Fitting an antibody to a helix and its exposed backbone

A binder for this site on the DUF1659 domain-containing protein from Peptoniphilus faces two kinds of chemistry. A helix and a neighboring strand present a hydrophobic surface, while the end of the helix opens into a loop with exposed backbone groups and an aspartate. Covering the site means burying the oily side chains while giving the polar groups partners in place of water. The structures and binding effects described here all come from computation, and experiments might tell a different story.

Target sequence: MAVNVNDKKIMLKTVTSNTNPDGTVKKRSITVRNIDNNATNDSLYALSKGVGSLVDGSLASSSKITEEVFEEQA

Starting antibody Fv: VH: QVQLVQSGAEVKKPGASVKVSCKAFGYTGLFSIVHWVRQAPGQGLEWVGWILVNNGDTRYAQKFQGRVTMTRDTSISTAYMELSRLRSDDTAVYYCARFEVSYIEISASWGQGTMVTVSS VL: DIQMTQSPSSVSASVGDRVTIACQASQYISNNLNWYQQRPGKAPQLLIYAASNLQSGVPSRFSGSGSGTDFTLTINSLQPEDFATYYCQQRGNSPRTFGGGTKLEIK

A model of the two together, with the target as the first chain:
Amino acid sequence: MAVNVNDKKIMLKTVTSNTNPDGTVKKRSITVRNIDNNATNDSLYALSKGVGSLVDGSLASSSKITEEVFEEQA
Amino acid sequence: QVQLVQSGAEVKKPGASVKVSCKAFGYTGLFSIVHWVRQAPGQGLEWVGWILVNNGDTRYAQKFQGRVTMTRDTSISTAYMELSRLRSDDTAVYYCARFEVSYIEISASWGQGTMVTVSS
Amino acid sequence: DIQMTQSPSSVSASVGDRVTIACQASQYISNNLNWYQQRPGKAPQLLIYAASNLQSGVPSRFSGSGSGTDFTLTINSLQPEDFATYYCQQRGNSPRTFGGGTKLEIK
């Protein structure tokens, strides 16, 4: 039995961090969906910097998430 | 450019609620956030909260917690701010501001403002 | 909440002058500061984000500097359209808070 990749989705996970008044760090994770499959890693990192500049805090990390949907070959 | 059109001016009595709409036209970025900012007559700017258009997550200023609700309807590109239990010091112009990013481009657009007057 | 102290509260200047506006945060906010311009009767417009980055379409005579708690907006060679009120806003922590504004008037 063989399987194919039926669908591929790229998402961008951006983590931002804030420093609370007591010096502790709070993080927020934001996932951006509907990323063009042809997007380069450089353009994805730029997107994370953009997201970070629009929400509270500073950019802490940027990750590409690839989801591949399998289906069984006929 | 993204253009934002807000609903019209409102006159309310203390204790009532108001719901202001903010409809977006034009460019839609990969990530969008709508802020609500108010300005009482002759006063400075005050942040009310934001809503992430992508997932509906919200954050409100402490003083509005429990009285404000922000929602959005992505099918008509419209964000909403509802403020309940109005009092006279809620009299202000309420602005929506939409920030978007598409890879390297950041855009910022503001609605024209909605005057909300609270008087007995 | 982070308090933002803006100074001066108003300034009179002539076309061609250089103006500096200060903004101080009550706690460390790194570079998480925006500057806005508001002309009378109009909505605010973003000038500078992340302390020093000019928004698209903003003339190069505007510049921002600072980090931590002390920030500066500088306008070189004032033009007639620059007479407005300027606000800083921190985004380092919730709730976002604005400075009290600086009204720039023609001398």
């Amino acid at each position: 039995m063989a399987v194919n990749v039926n669908d591929k989705k790229i998402m961008l996970k951006t983590v931002t961090s804030n420093t609370n008044p007591d010096g502790t760090v709070k993080k927020r994770s934001i996932t951006v969906r509907n990323i063009d499959n042809n997007a380069t890693n450089d353009s994805l990192y730029a997107l994370s910097k953009g997201v970070g500049s629009l929400v509270d805090g500073s950019l802490a990390s940027s990750s590409k998430i690839t989801e591949e949907v399998f289906e069984e070959q006929a | 450019q993204v253009q934002l059109v807000q609903s019209g001016a409102e006159v309310k009595k203390p204790g009532a609620s108001v719901k202001v709409s903010c409809k977006a036209f034009g460019y839609t970025g990969l990530f969008s956030i709508v802020h609500w900012v108010r300005q009482a007559p002759g006063q400075g700017l005050e942040w009310v909260g934001w809503i992430l258009v992508n997932n509906g997550d919200t954050r409100y200023a402490q003083k509005f917690q429990g009285r404000v609700t922000m929602t959005r309807d992505t099918s008509i590109s419209t964000a909403y701010m509802e403020l309940s239990r109005l009092r006279s010091d809620d009299t202000a112009v309420y602005y929506c501001a939409r920030f978007e990013v598409s890879y390297i481009e950041i855009s910022a657009s503001w609605g024209q403002g909605t005057m909300v007057t609270v008087s007995s | 909440d982070i308090q933002m102290t803006q100074s001066p509260s108003s300034v009179s200047a002539s076309v061609g002058d250089r103006v500096t506006i200060a903004c101080q945060a009550s706690q460390y906010i790194s570079n998480n500061l925006n500057w806005y311009q508001q002309r009378p009767g109009k909505a605010p417009q973003l000038l500078i984000y992340a302390a020093s980055n000019l928004q698209s379409g903003v003339p190069s005579r505007f510049s921002g500097s600072g980090s931590g708690t002390d920030f500066t907006l500088t306008i070189n060679s004032l033009q007639p359209e620059d007479f407005a009120t300027y606000y800083c806003q921190q985004r380092g922590n919730s709730p976002r808070t604005f400075g009290g504004g600086t009204k720039l008037e023609i001398k």

Numbering runs sequentially along each chain, without a standard antibody scheme. Antibody residues are marked heavy or light, and all others belong to the target. Each trial makes one or two replacements in the best design so far and is compared with that design.

1. Light N32Q lengthens a CDR-H-independent amide side chain in CDR-L1 that only grazes target G57 and S58. Computed binding is about the same, and the starting design stays. The glutamine also brushes G52, while light R91 loses its hydrogen bonds to the V55 and G57 backbone. The extra reach seems to find no firm partner.

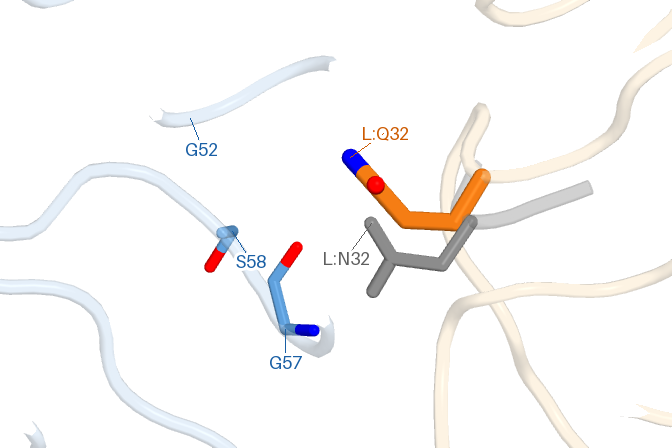
Light N32Q, with the old side chain in gray, the new one in orange, and target G52, G57 and S58 in blue. Throughout, dashed lines are the polar contacts of just the one model drawn; some don't hold up in repeat predictions, and the text doesn't count them.

2. Heavy Y103W enlarges a CDR-H3 aromatic that lies against target A39, S43 and L47 and hydrogen bonds to the D36 backbone. Predicted affinity hardly moves, so tyrosine stays. Tryptophan adds contact with L44 but gives up the hydrogen bond, and the two changes may roughly cancel.

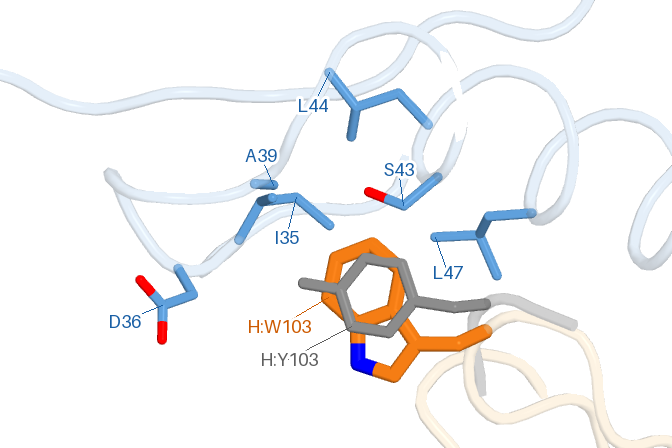
Heavy Y103W with target D36, A39, S43, L44 and L47.

3. Heavy I106L shifts the branch point of a CDR-H3 side chain that skims target G50, S53 and L54. Computed binding holds level, and the replacement is not kept. Leucine settles against L54, and heavy R59 gains a salt bridge to D56, but these added contacts bring no clear predicted benefit.

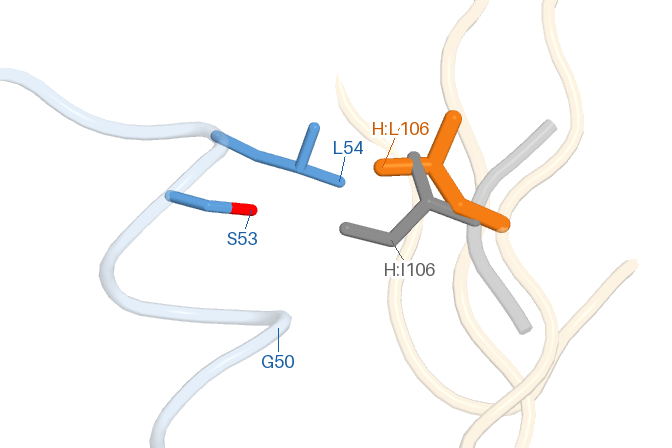
Heavy I106L beside target G50, S53 and L54.

4. Heavy L52D and heavy Y103N alter a CDR-H2 leucine resting on target I30 and the CDR-H3 tyrosine that meets D36, A39, S43 and L47. The pair is predicted to impair binding severely and is dropped. No reliable pose emerges, so the new contacts are unknown. A charge beside I30 and the loss of a ring against the helix could both be costly, but their effects cannot be separated.

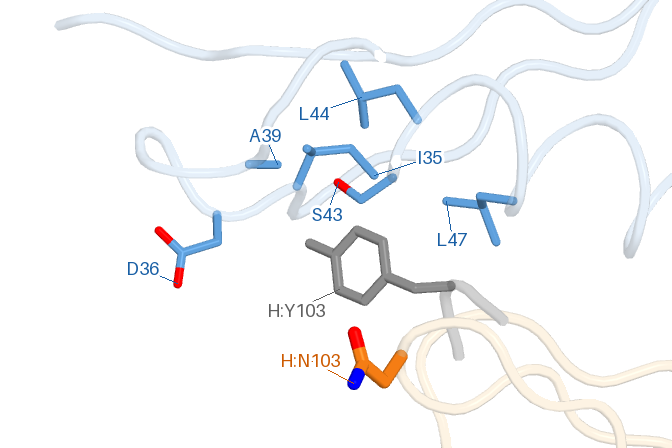
Heavy Y103N, overlaid on the earlier design's pose, with target D36, A39, S43 and L47.

5. Heavy F31D comes with heavy L52V. The CDR-H1 phenylalanine spans target I30, V32, V51, L54 and V55, and the CDR-H2 leucine touches I30. Computed binding goes down sharply, and neither replacement is kept. The pose is too uncertain to read contacts from. Putting a carboxylate into a hydrophobic cluster is a plausible cause, although the shorter valine may contribute.

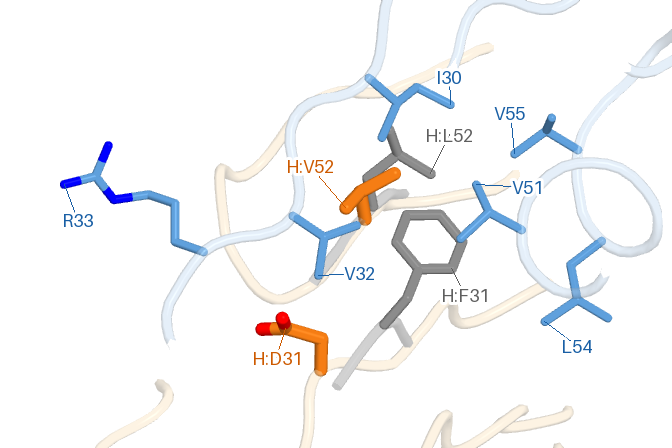
Heavy F31D and L52V, overlaid on the earlier design's pose, with target I30, V32, V51, L54 and V55.

6. Heavy W50N removes a CDR-H2 ring that leans on target R28, while heavy V101Y enlarges a CDR-H3 residue nestled among L47, G50, V51 and L54. Predicted affinity is lower, so both are set aside. The asparagine has no lasting target contact. The tyrosine bonds to the A46 backbone and touches L47 and G50, but no longer V51 or L54. It may be too bulky for the valine's place, though the missing tryptophan could also matter.

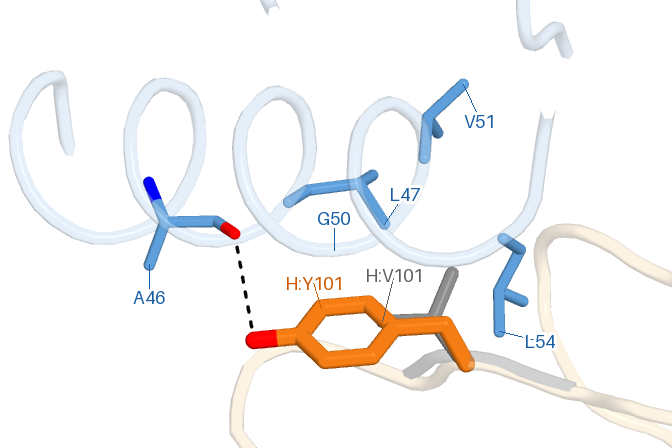
Heavy V101Y with target A46, L47, G50, V51 and L54.

7. Heavy F31P changes only the CDR-H1 phenylalanine that reaches from target I30 and V32 across to V51, L54 and V55. Computed binding goes down, and phenylalanine stays. Proline retains just V32 and V51, and heavy F99 loses contact with L54. A small ring that also constrains the backbone probably cannot cover this patch as the aromatic does.

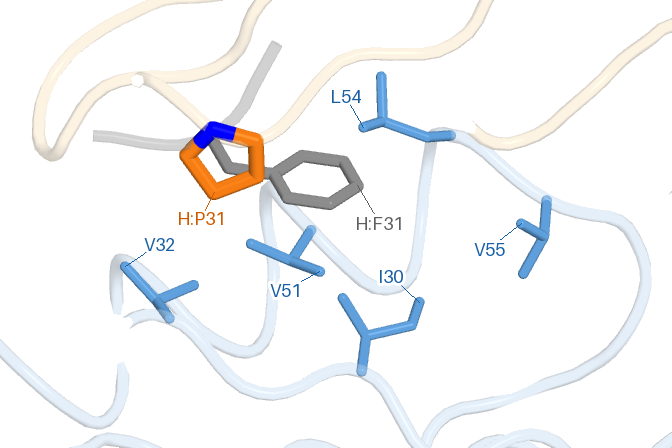
Heavy F31P among target I30, V32, V51, L54 and V55.

8. Heavy L30D charges a CDR-H1 position that touches target L47, and light Y49G removes a framework ring lying on S53. Together they are predicted to impair binding and are not carried forward. The aspartate only brushes V32, the glycine makes no stable contact, and heavy Y103 slips off S43 and L47. Lost packing along the helix is the likely cost, and either replacement could be responsible.

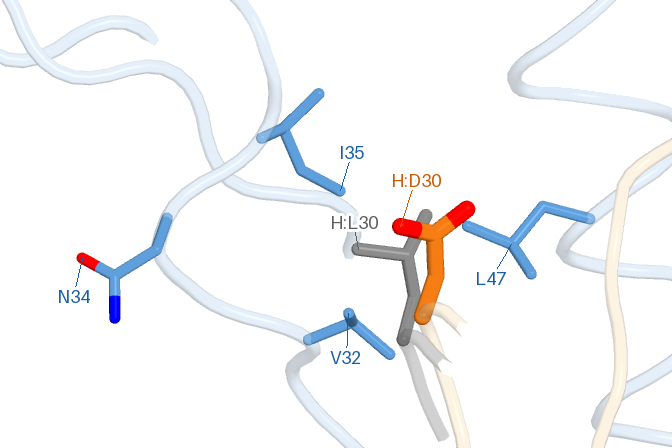
Heavy L30D with target V32, N34, I35 and L47.

9. Light R91K exchanges one positive side chain for another in CDR-L3. The arginine rests on target S53 and hydrogen bonds to the backbone of G52, S53, V55 and G57. Computed binding goes up, making this the best design so far. Lysine keeps those contacts except the S53 hydrogen bond, and its own backbone now bonds to that of G57. Its compact ammonium group may fit better among the carbonyls at the helix end, letting the main chains pair.

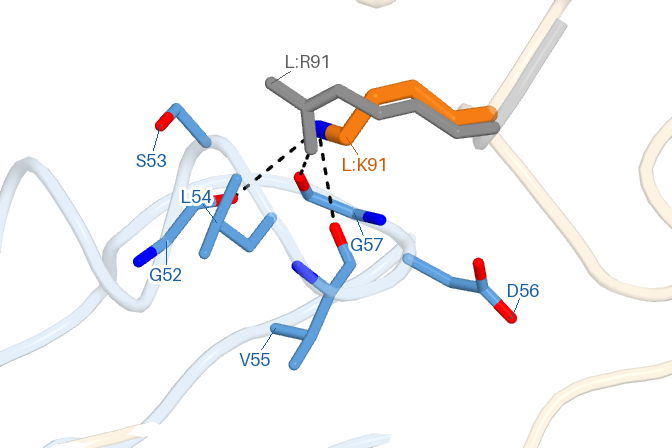
Light R91K with the target stretch from G52 to G57.

10. Light G92Y adds a side chain at the next CDR-L3 position, where glycine makes only faint contact with target N18 and G57. Predicted affinity is higher, and the replacement joins light R91K. Tyrosine lies against N18, bonds to the T19 backbone and pairs its main chain with G57. Light N93 and light S94 gain hydrogen bonds to K26 and D56 respectively, although heavy W50 and heavy L52 lose contacts. Replacing a flexible glycine may steady the loop as well as add surface.

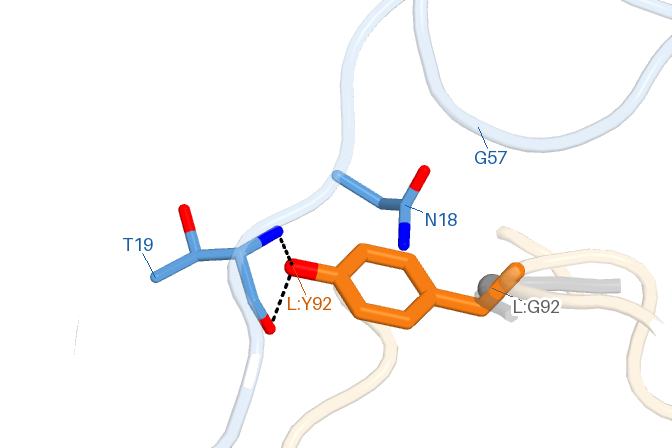
Light G92Y beside target N18, T19 and G57.

11. Light K91T and light R96T make two CDR-L3 residues short and neutral. The lysine bonds to the backbone of target G52, V55 and G57, while the arginine bonds to the L54 backbone and forms a salt bridge with D56. Predicted affinity is far lower, so both positive residues stay. Light T91 keeps only the main-chain bond to G57, and light T96 merely rests against D56. Threonine appears to lack the reach and charge this region favors, though the cost of each replacement alone is unknown.

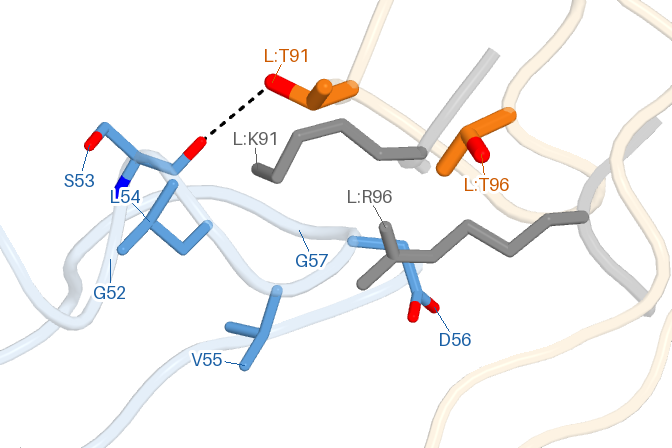
Light K91T and R96T with target G52 through G57.

12. Light N32H puts a ring in place of the CDR-L1 asparagine, which in the best design so far sits against target G57 and hydrogen bonds to S58. Computed binding goes down steeply, and asparagine stays. Histidine touches both residues and bonds to the G57 backbone, but the S58 hydrogen bond disappears, as does the main-chain bond between light K91 and G57. The rigid ring may disturb the neighboring CDR-L3, though the contacts do not fully explain so large a drop.

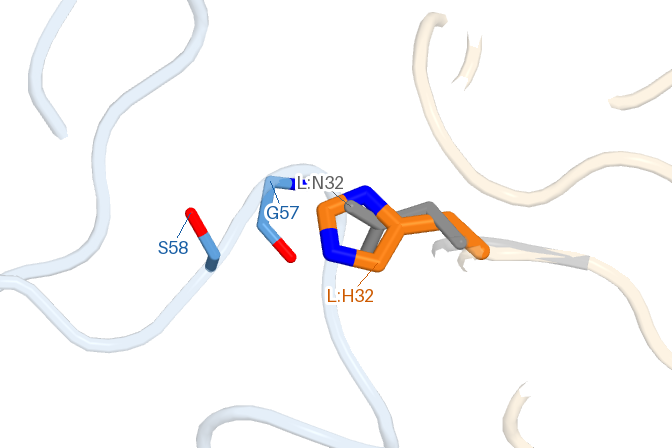
Light N32H next to target G57 and S58.

13. Light Y92N substitutes a small amide for the CDR-L3 tyrosine that covers target N18 and bonds to the backbone of T19 and G57. Predicted affinity is essentially unchanged, and tyrosine remains. Asparagine loses the packing on N18 but preserves both hydrogen bonds, while light Q27 picks up T19 and P21. This suggests that the position does not require an aromatic ring.

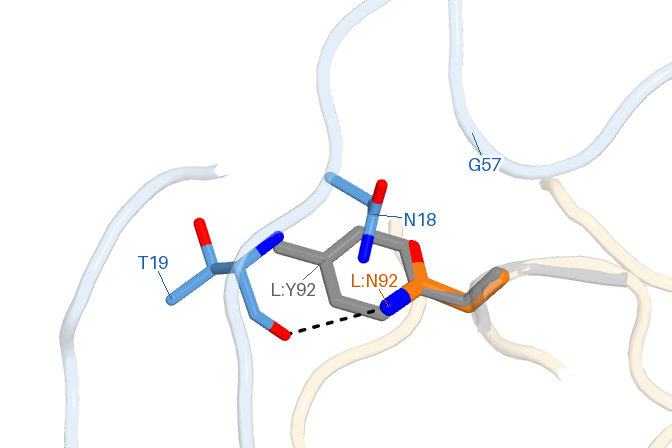
Light Y92N with target N18, T19 and G57.

14. Light S30P changes a CDR-L1 serine that grazes target S58, and light Y92F takes the hydroxyl off the tyrosine that meets N18, T19 and G57. Computed binding stays about level, so neither is adopted. Proline has no persistent contact, and phenylalanine keeps N18 and the G57 main-chain bond but loses the bond to T19. Tyrosine, asparagine and phenylalanine all share the G57 pairing, hinting that backbone shape matters most at this position.

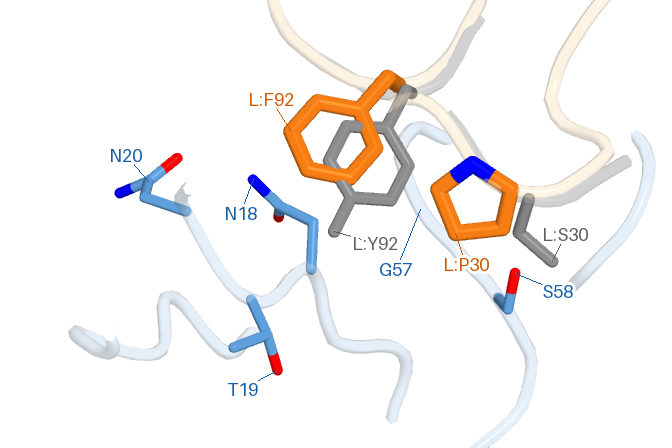
Light Y92F and S30P with target N18, T19, N20, G57 and S58.

15. Light N31D puts a negative charge on a CDR-L1 residue that scarcely reaches target S58. It is predicted to have little effect on binding and is not kept. The aspartate's contact with S58 is just as faint, so it probably stays exposed to water at the rim of the interface.

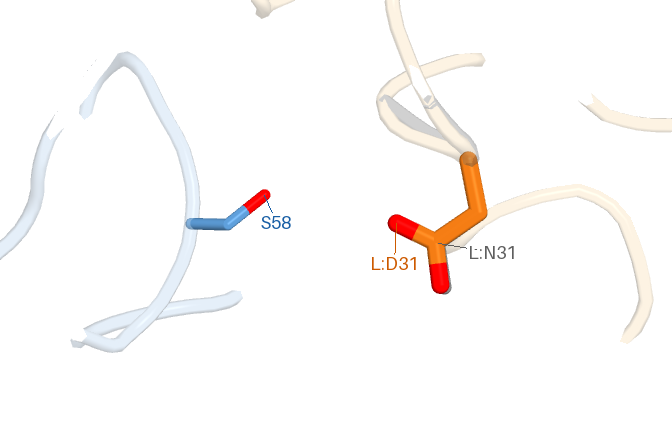
Light N31D near target S58.

16. Light S94K places a long positive side chain in CDR-L3, where serine hydrogen bonds to target D56 through both backbone and hydroxyl. The replacement is predicted to impair binding, and serine stays. Lysine hardly contacts D56, and light N93 loses its bond to K26. An opposite charge nearby seems a poor substitute for short, well-aligned hydrogen bonds.

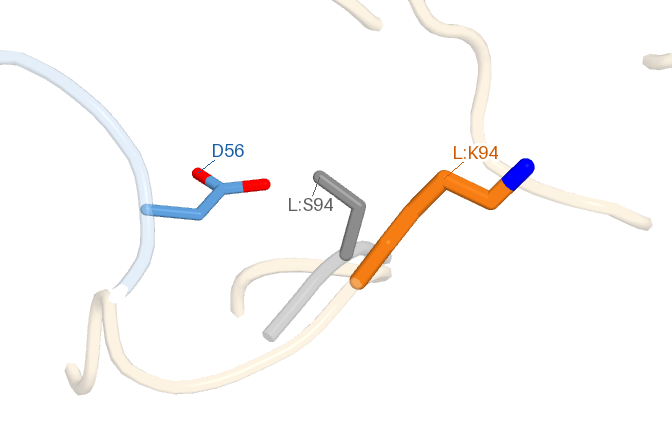
Light S94K beside target D56.

17. Heavy L52I reshapes the CDR-H2 leucine, which by now only skims target I30, and heavy V101A trims the CDR-H3 valine lying against L47, G50, V51 and L54. The pair is predicted to improve binding, and both are kept. Isoleucine still only skims I30, while alanine contacts G50 and V51. Heavy Y103 gains another hydrogen bond to D36 and heavy I106 settles on G50, although heavy I33 leaves L54. The smaller residue may let CDR-H3 sit closer to the helix, but neither replacement is tested alone.

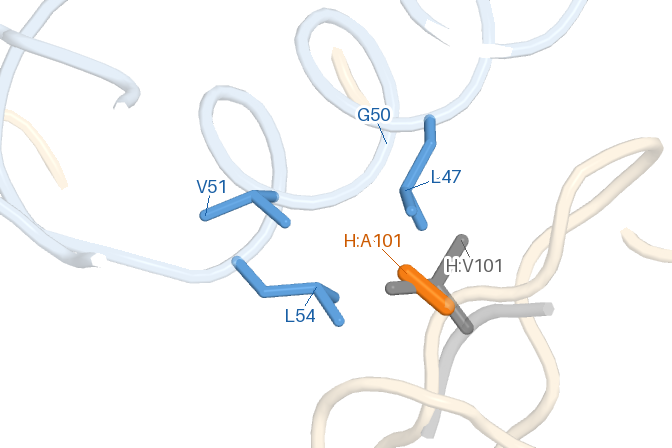
Heavy V101A with target L47, G50, V51 and L54.

The best design overall carries heavy L52I, heavy V101A, light R91K and light G92Y, and its predicted affinity is far higher than that of the starting design. Its interface is modelled with confidence.

Final sequence: VH: QVQLVQSGAEVKKPGASVKVSCKAFGYTGLFSIVHWVRQAPGQGLEWVGWIIVNNGDTRYAQKFQGRVTMTRDTSISTAYMELSRLRSDDTAVYYCARFEASYIEISASWGQGTMVTVSS VL: DIQMTQSPSSVSASVGDRVTIACQASQYISNNLNWYQQRPGKAPQLLIYAASNLQSGVPSRFSGSGSGTDFTLTINSLQPEDFATYYCQQKYNSPRTFGGGTKLEIK

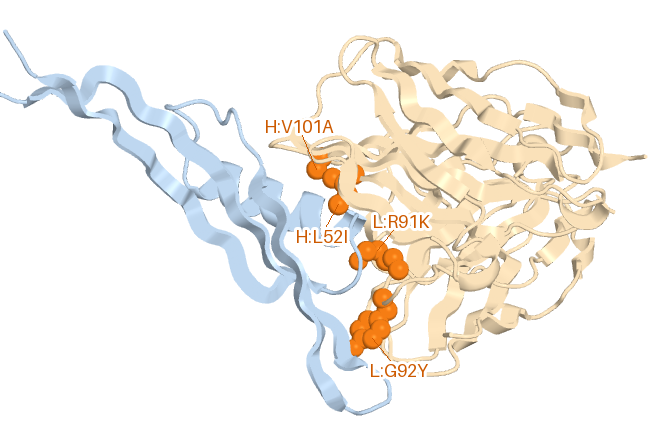
The whole final complex, with the target in pale blue, the antibody in pale orange, and side chains that differ from the start as orange spheres.

On the target's hydrophobic surface, the predictions favor nonpolar heavy-chain residues sized to the space. A large aromatic at heavy 31 bridges strand and helix, heavy L30 covers L47, and heavy F99 and heavy I106 meet L54. Heavy 103 accepts either tyrosine or tryptophan along the helix. A small residue appears to suit heavy 101, opposite G50, though that evidence comes from paired replacements.

At the end of the helix, the predictions favor precisely placed hydrogen bond donors from the light chain. These are lysine at light 91 for the exposed carbonyls, serine at light 94 and arginine at light 96 for D56, and asparagine at light 32 for S58. Light 92 does better with a residue other than glycine that pairs its backbone with G57, and both aromatic and amide side chains serve. The models argue against aspartates facing the hydrophobic patch, proline at heavy 31, histidine at light 32, lysine at light 94, and removing both of the long positive side chains from CDR-L3.